# Shaping a minibinder for a DUF4325 domain-containing protein

The target, a DUF4325 domain-containing protein: MRYSLCKDVGISENGGTYLTYGIKVFCKEGVKLIEDVSTDYYFVKSIVDRFTKFKLDPVHIYEAIQDAFAEY

The starting binder, 89 residues long: SELERLVREFLRAAAEADVSQEELSRFASLFMRAKRLIRRLRRSPSGEDAEELQRVKNEMKSVLGKLLKRVREAGIEYDAEEFYNALRN

Structure prediction before any mutation:
Amino acid sequence: MRYSLCKDVGISENGGTYLTYGIKVFCKEGVKLIEDVSTDYYFVKSIVDRFTKFKLDPVHIYEAIQDAFAEY
Amino acid sequence: SELERLVREFLRAAAEADVSQEELSRFASLFMRAKRLIRRLRRSPSGEDAEELQRVKNEMKSVLGKLLKRVREAGIEYDAEEFYNALRN
Repeated sequence: MRYSLCKDVGISENGGTYLTYGIKVFCKEGVKLIEDVSTDYYFVKSIVDRFTKFKLDPVHIYEAIQDAFAEY
Repeated sequence: SELERLVREFLRAAAEADVSQEELSRFASLFMRAKRLIRRLRRSPSGEDAEELQRVKNEMKSVLGKLLKRVREAGIEYDAEEFYNALRN
């Protein structure tokens, strides 16, 4: 699997905590973590599944995430 | 920033272990206080602020220990050594 969902906890400026989700990127150079993509589990899960299914080249990942948000 | 990285790494492990927001509340509050104190100390040295930061770090260490028990019970691997070192004197 080239991409996986990463569960995380963020801290807001008020000091409150919130659940959030990021994306782990597994490439030749190692593992890269894109933190705090969205608090919407199903949205991030759908992104990860799509990136994995279509074997997205990691060089395009930020653009692909932006495109996913534009469709949201 | 070193403390911020360590906290983020721990909170990721805590999230994976399903530690609740309520359980993390005190830890998050202590971290925000530590951040504020570090910022103030960079701007202006203060013995009082340095002592308060040490007290906050000590309490963070205590709370971290309790939370790490929860993380281990969930079967999540997390190496706390670097974080404990950062919270020690």

The site is a stretch of the target's strands and loops, offering nonpolar V9, I11 and L33, acidic D8 and E35, and the segment from G15 to L19. The binder's first helix places L11 against target V9 and I11, and R12 against the acidic pair. Its second helix meets target T17 through Q21, and target I11 through A28, F31 and M32. Every structure and outcome here is a computational prediction, not an assay result.

Each candidate is compared with the working design, the best so far. Mutations are always in the binder.

## 1. A15->L and S25->N

How do A15->L and S25->N alter the interaction with the target? They are predicted to enhance it, and this becomes the working design.

On the first helix, A15 lies against target K7 and D8, whereas the longer L15 reaches nonpolar V9. On the second, S25 has no lasting contact, but N25 rests on target G16 and hydrogen-bonds to T17, including its backbone. Binder R8 also engages target D8 and V9, while binder R12 gives up some contacts and D18 loses its salt bridge to target K7. Either mutation could account for the gain.

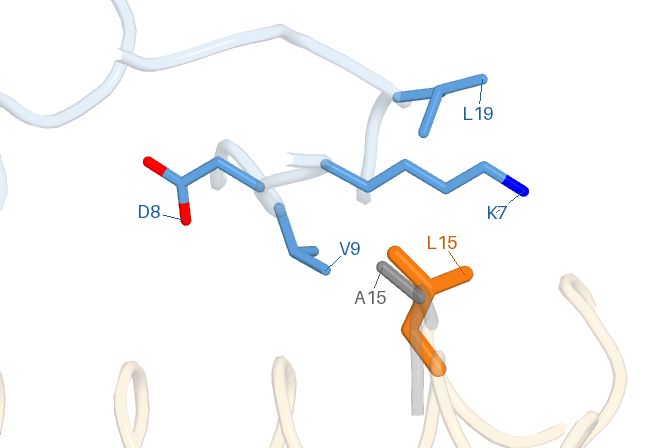
A15->L beside target K7, D8, V9 and L19, with the old side chain gray, the new one orange and target residues blue. These views use one predicted model apiece and draw its polar contacts as dashes; the discussion ignores those that don't recur across predictions.

## 2. F31->Y and R36->L

Are F31->Y and R36->L bad news for binding? No, the prediction is about neutral, and the working design stays.

Both mutations lie on the second helix. Y31 covers target I11 as F31 does, suggesting that the ring matters and the hydroxyl adds little. R36 only grazes target E13 here, so little is lost when L36 finds no partner.

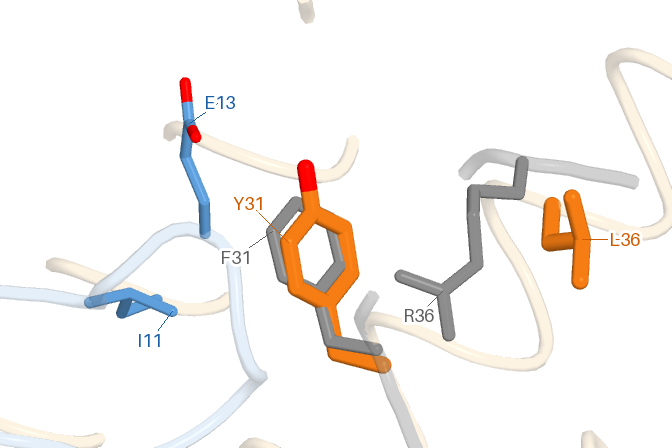
F31->Y and R36->L with target I11 and E13.

## 3. A28->L

Does the binder bind better with A28->L? No, it is predicted to bind far worse.

A28 sits directly against target I11. With leucine there, no reliable bound arrangement emerges. The likely reason is space: a methyl group fits where the helix approaches the target closely, and a larger side chain does not.

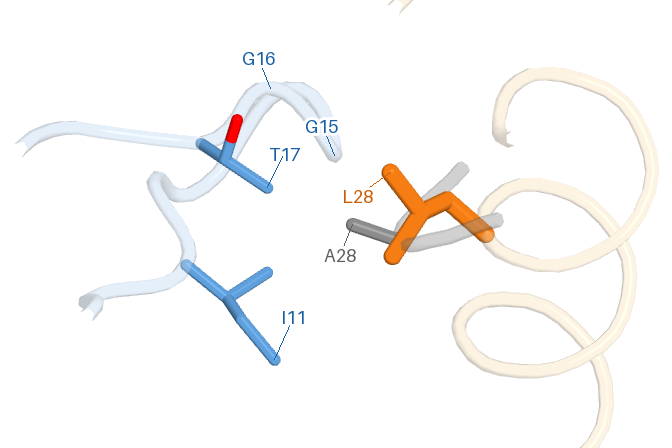
A28->L with target I11, G15, G16 and T17.

## 4. Q21->V and F31->I

How would binding shift with Q21->V and F31->I? It would likely weaken, so neither is kept.

Early in the second helix, Q21 hydrogen-bonds to target T17. V21 has a backbone hydrogen bond there and adds packing against T17, Y18 and L19. Meanwhile, I31 scarcely reaches target I11, which F31 covers. Losing the ring is a plausible cost, though the pair cannot be separated.

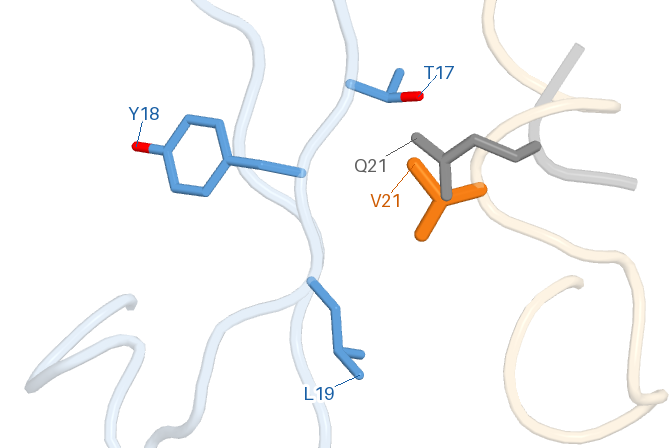
Q21->V with target T17, Y18 and L19.

## 5. L24->M

Does L24->M make the binder less effective? No, it is predicted to be more effective, and M24 joins the working design.

Both side chains only brush target T17 from the second helix, so the contacts do not explain the gain. Unbranched, flexible methionine may simply settle more easily into the space.

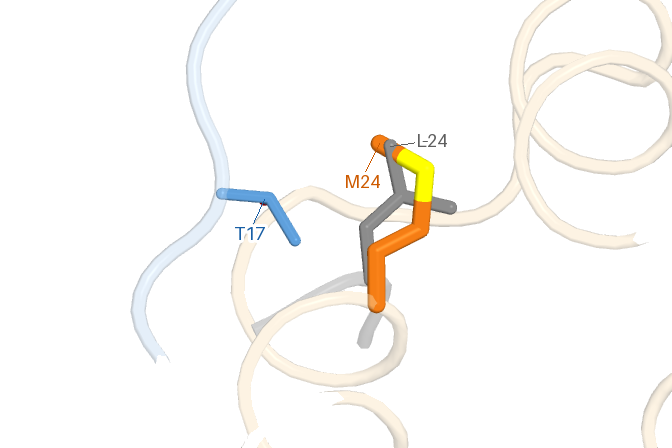
L24->M beside target T17.

## 6. R12->K and L15->F

What do R12->K and L15->F do to the interaction? They are predicted to diminish it greatly.

In the working design, R12 forms salt bridges with target D8 and E35 and lies against L33, while L15 meets V9. The candidate has no dependable pose. Lysine keeps the charge but lacks arginine's broad hydrogen-bonding group, and phenylalanine may be too bulky. Either could be responsible.

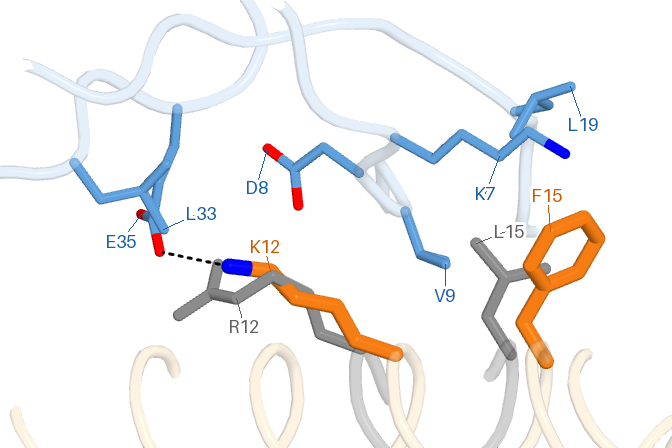
R12->K and L15->F with target D8, V9, L33 and E35.

## 7. N25->R

Does N25->R hurt binding? Yes, predicted binding suffers.

R25 still rests on target G16 but loses asparagine's hydrogen bonds to T17. Nearby, binder Q21 and S29 lose their bonds to the backbone of target T17 and G15, respectively. A short amide seems suited to this spot, where arginine probably overshoots.

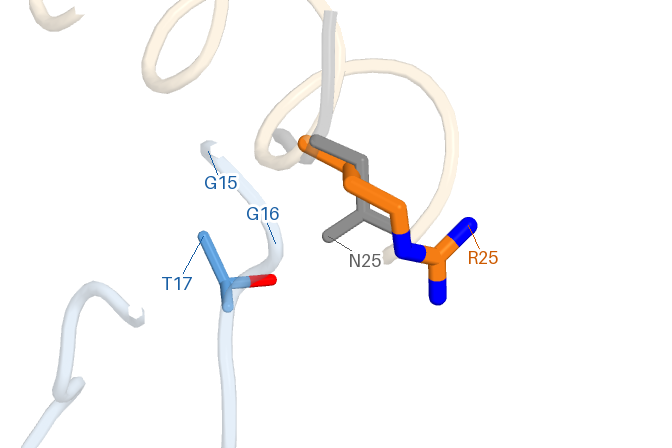
N25->R with target G15, G16 and T17.

## 8. M24->L and A28->M

Is binding better with M24->L and A28->M? No, it is predicted to be much worse.

L24 grazes target T17 just as M24 does, and M28 still touches I11. Elsewhere, binder L15 leaves target V9, F31 leaves I11, and S29 loses its backbone bond to G15. Restoring L24 undoes an earlier gain, but the widespread losses suggest that M28 also props the helix away.

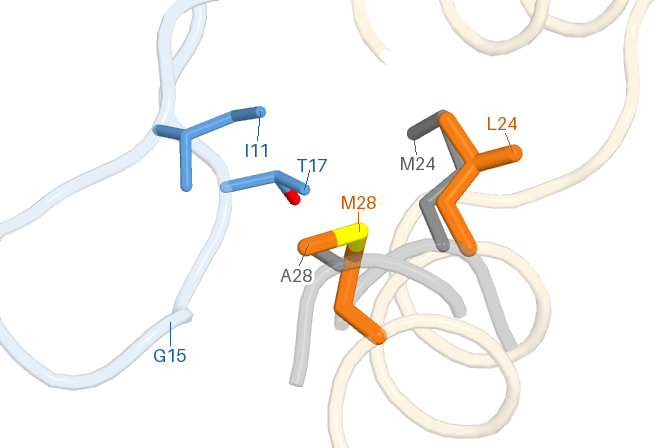
A28->M and M24->L with target I11, G15 and T17.

## 9. R42->K

How would binding respond to R42->K? It would probably not shift, and R42 stays.

This position lies far along the second helix, where neither side chain holds any contact with the target, and the swap preserves the charge. The backbone bond from binder S29 to target G15 disappears without evident cost.

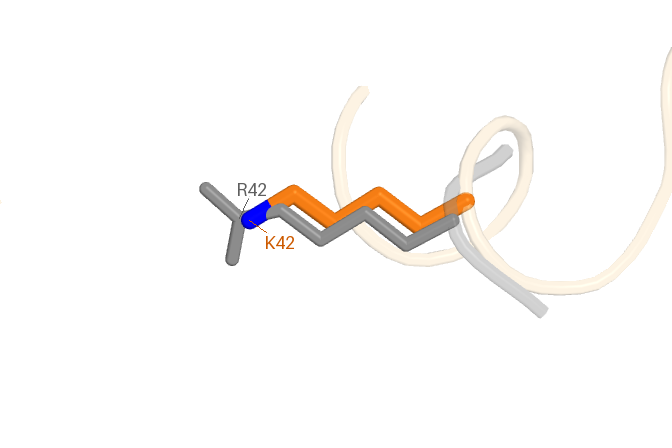
R42->K, with no target residue close enough to draw.

## 10. R12->Y and N25->M

Do R12->Y and N25->M leave the binder less effective? Yes, far less, according to the prediction.

No convincing complex results. Tyrosine cannot replace the salt bridges from R12 to target D8 and E35, and methionine cannot replace the hydrogen bonds from N25 to T17. Each helix presumably loses a polar anchor, though their shares of the damage are unknown.

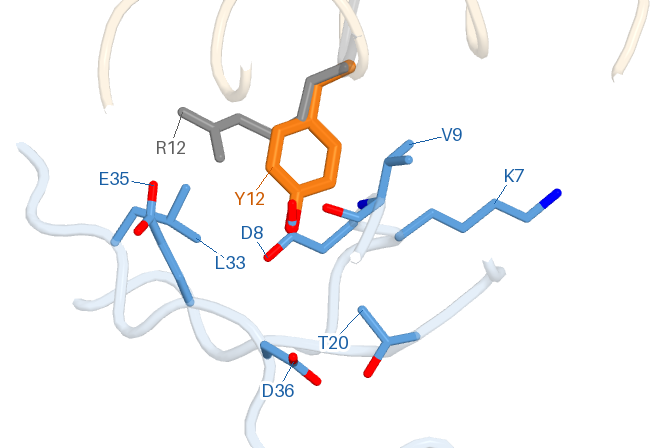
R12->Y, overlaid on the working design's pose, with target D8, L33 and E35.

## 11. Q21->L and M32->V

How do Q21->L and M32->V change the interaction? They are predicted to enhance it, and both enter the working design.

L21 trades glutamine's polar side chain for packing against target T17, Y18 and L19, with a backbone hydrogen bond to T17. M32 spans target I11, E13 and G15, whereas compact V32 touches only G15. Binder L15 now also meets target D8, and M24 reaches V9.

Better nonpolar packing may explain the gain, but neither mutation is tested alone. V21 makes similar contacts in candidate 4, so those contacts do not guarantee improvement.

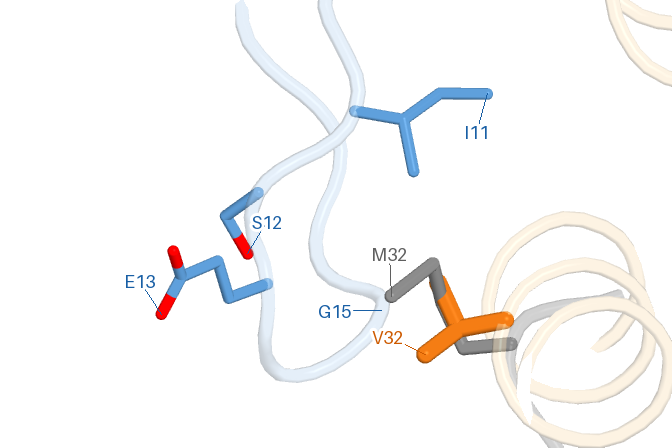
M32->V with target I11, S12, E13 and G15.

## 12. L15->D and M24->F

Do L15->D and M24->F spell trouble for binding? Yes, predicted binding falls steeply.

L15 and M24 both lean on target V9, and the candidate finds no trustworthy pose. Aspartate would bring negative charge beside nonpolar V9 and acidic D8, while a rigid ring at 24 may crowd the space methionine fills.

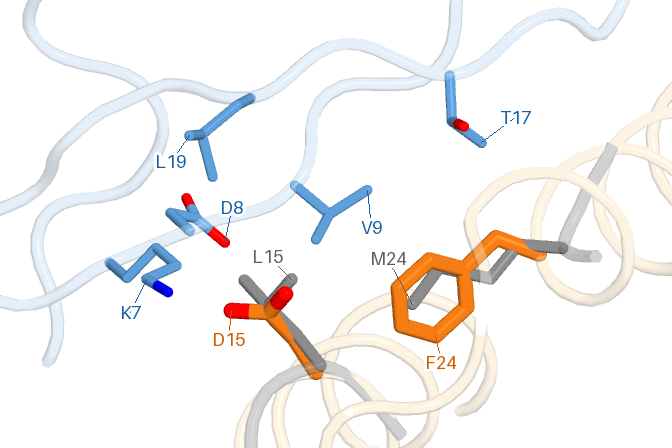
L15->D and M24->F with target K7, D8, V9, T17 and L19.

## 13. L21->T and N25->Q

Does the binder hold the target better with L21->T and N25->Q? No, far worse in the prediction.

T21 hardly meets target T17 and gives up leucine's packing on Y18 and L19. Q25 touches target G16 and bonds to the backbone of G15 and T17, but loses asparagine's other bond to T17. Binder M24 and S29 also lose their contacts. Shortening one side chain and lengthening the other apparently unsettles this end of the helix.

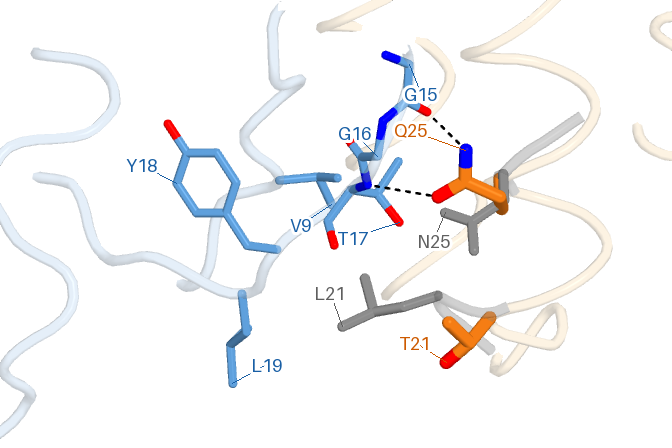
N25->Q and L21->T with target G15, G16, T17, Y18 and L19.

## 14. M24->Y and A28->T

Where would M24->Y and A28->T take binding? It would likely weaken sharply.

M24 meets target V9 and A28 meets I11, but the candidate cannot be placed with confidence. Both mutations add bulk and a hydroxyl against nonpolar surface. This fits the suspected crowding at 28, although Y24 could contribute too.

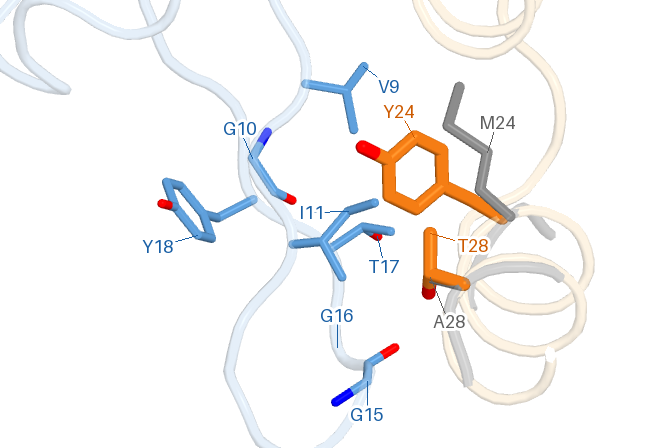
A28->T and M24->Y, overlaid on the working design's pose, with target V9, I11, G15 and T17.

## 15. R12->H and L21->M

Do R12->H and L21->M reduce the binder's effectiveness? Yes, a large reduction is predicted.

H12 still touches target D8 and L33 and hydrogen-bonds to D8, but the salt bridges to D8 and E35 vanish. M21 keeps much of leucine's packing and also reaches target V9. Shorter, mostly uncharged histidine is therefore the likelier culprit.

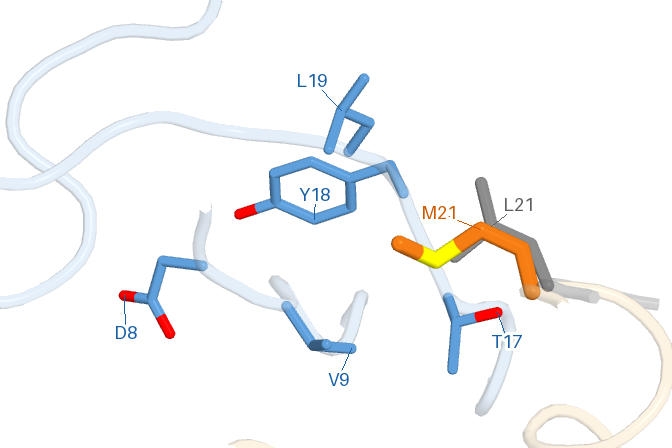
L21->M with target V9, T17, Y18 and L19.

## 16. V7->K

What effect does V7->K have on the interaction? It is predicted to diminish it severely.

On the first helix, V7 just skims target I11, while the new lysine lies against it. Binder L15 and L21 gain contacts with target L19 and V9, respectively, but R12 leaves L33 and S29 loses its bond to G15. These changes do not clearly explain so large a drop. A charge beside a nonpolar patch may be costly.

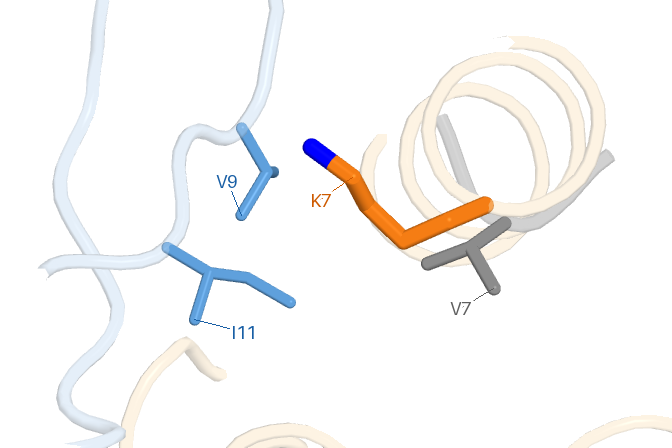
V7->K with target V9 and I11.

## What this target wants from a binder

The best design is candidate 11, which carries A15->L, Q21->L, L24->M, S25->N and M32->V. Its modelled interface is confident, and it is predicted to bind far better than the start.

Its sequence: SELERLVREFLRAALEADVSLEEMNRFASLFVRAKRLIRRLRRSPSGEDAEELQRVKNEMKSVLGKLLKRVREAGIEYDAEEFYNALRN

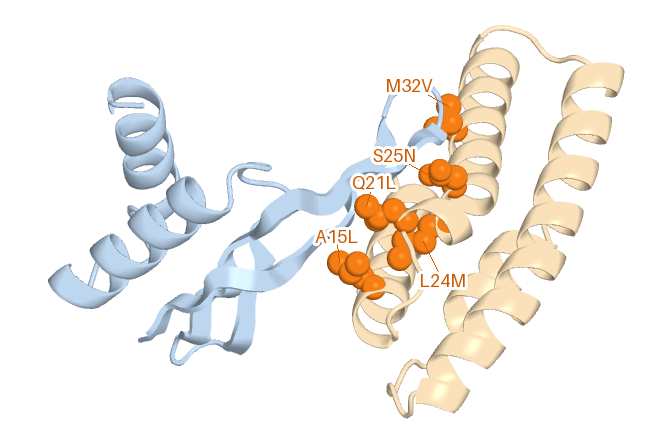
The final complex, with the target pale blue, the binder pale orange and side chains that differ from the start as orange spheres.

The predictions favor a nonpolar center with polar anchors on either side. Binder L11, L15 and M24 surround target V9, while L11, a small A28 and an aromatic residue at 31 cover I11. Binder L21 lies along target T17 to L19, and V32 rests on G15. Arginines at binder positions 8 and 12 pair with target D8 and E35, and the short amide of N25 hydrogen-bonds to T17.

They disfavor anything larger than alanine at binder position 28, lysine at 7, and longer replacements for N25. Replacing R12, placing a ring at 15 or 24, and putting aspartate at 15 also look unfavorable, though that evidence comes only from paired mutations. Positions 36 and 42 appear tolerant of the swaps tried.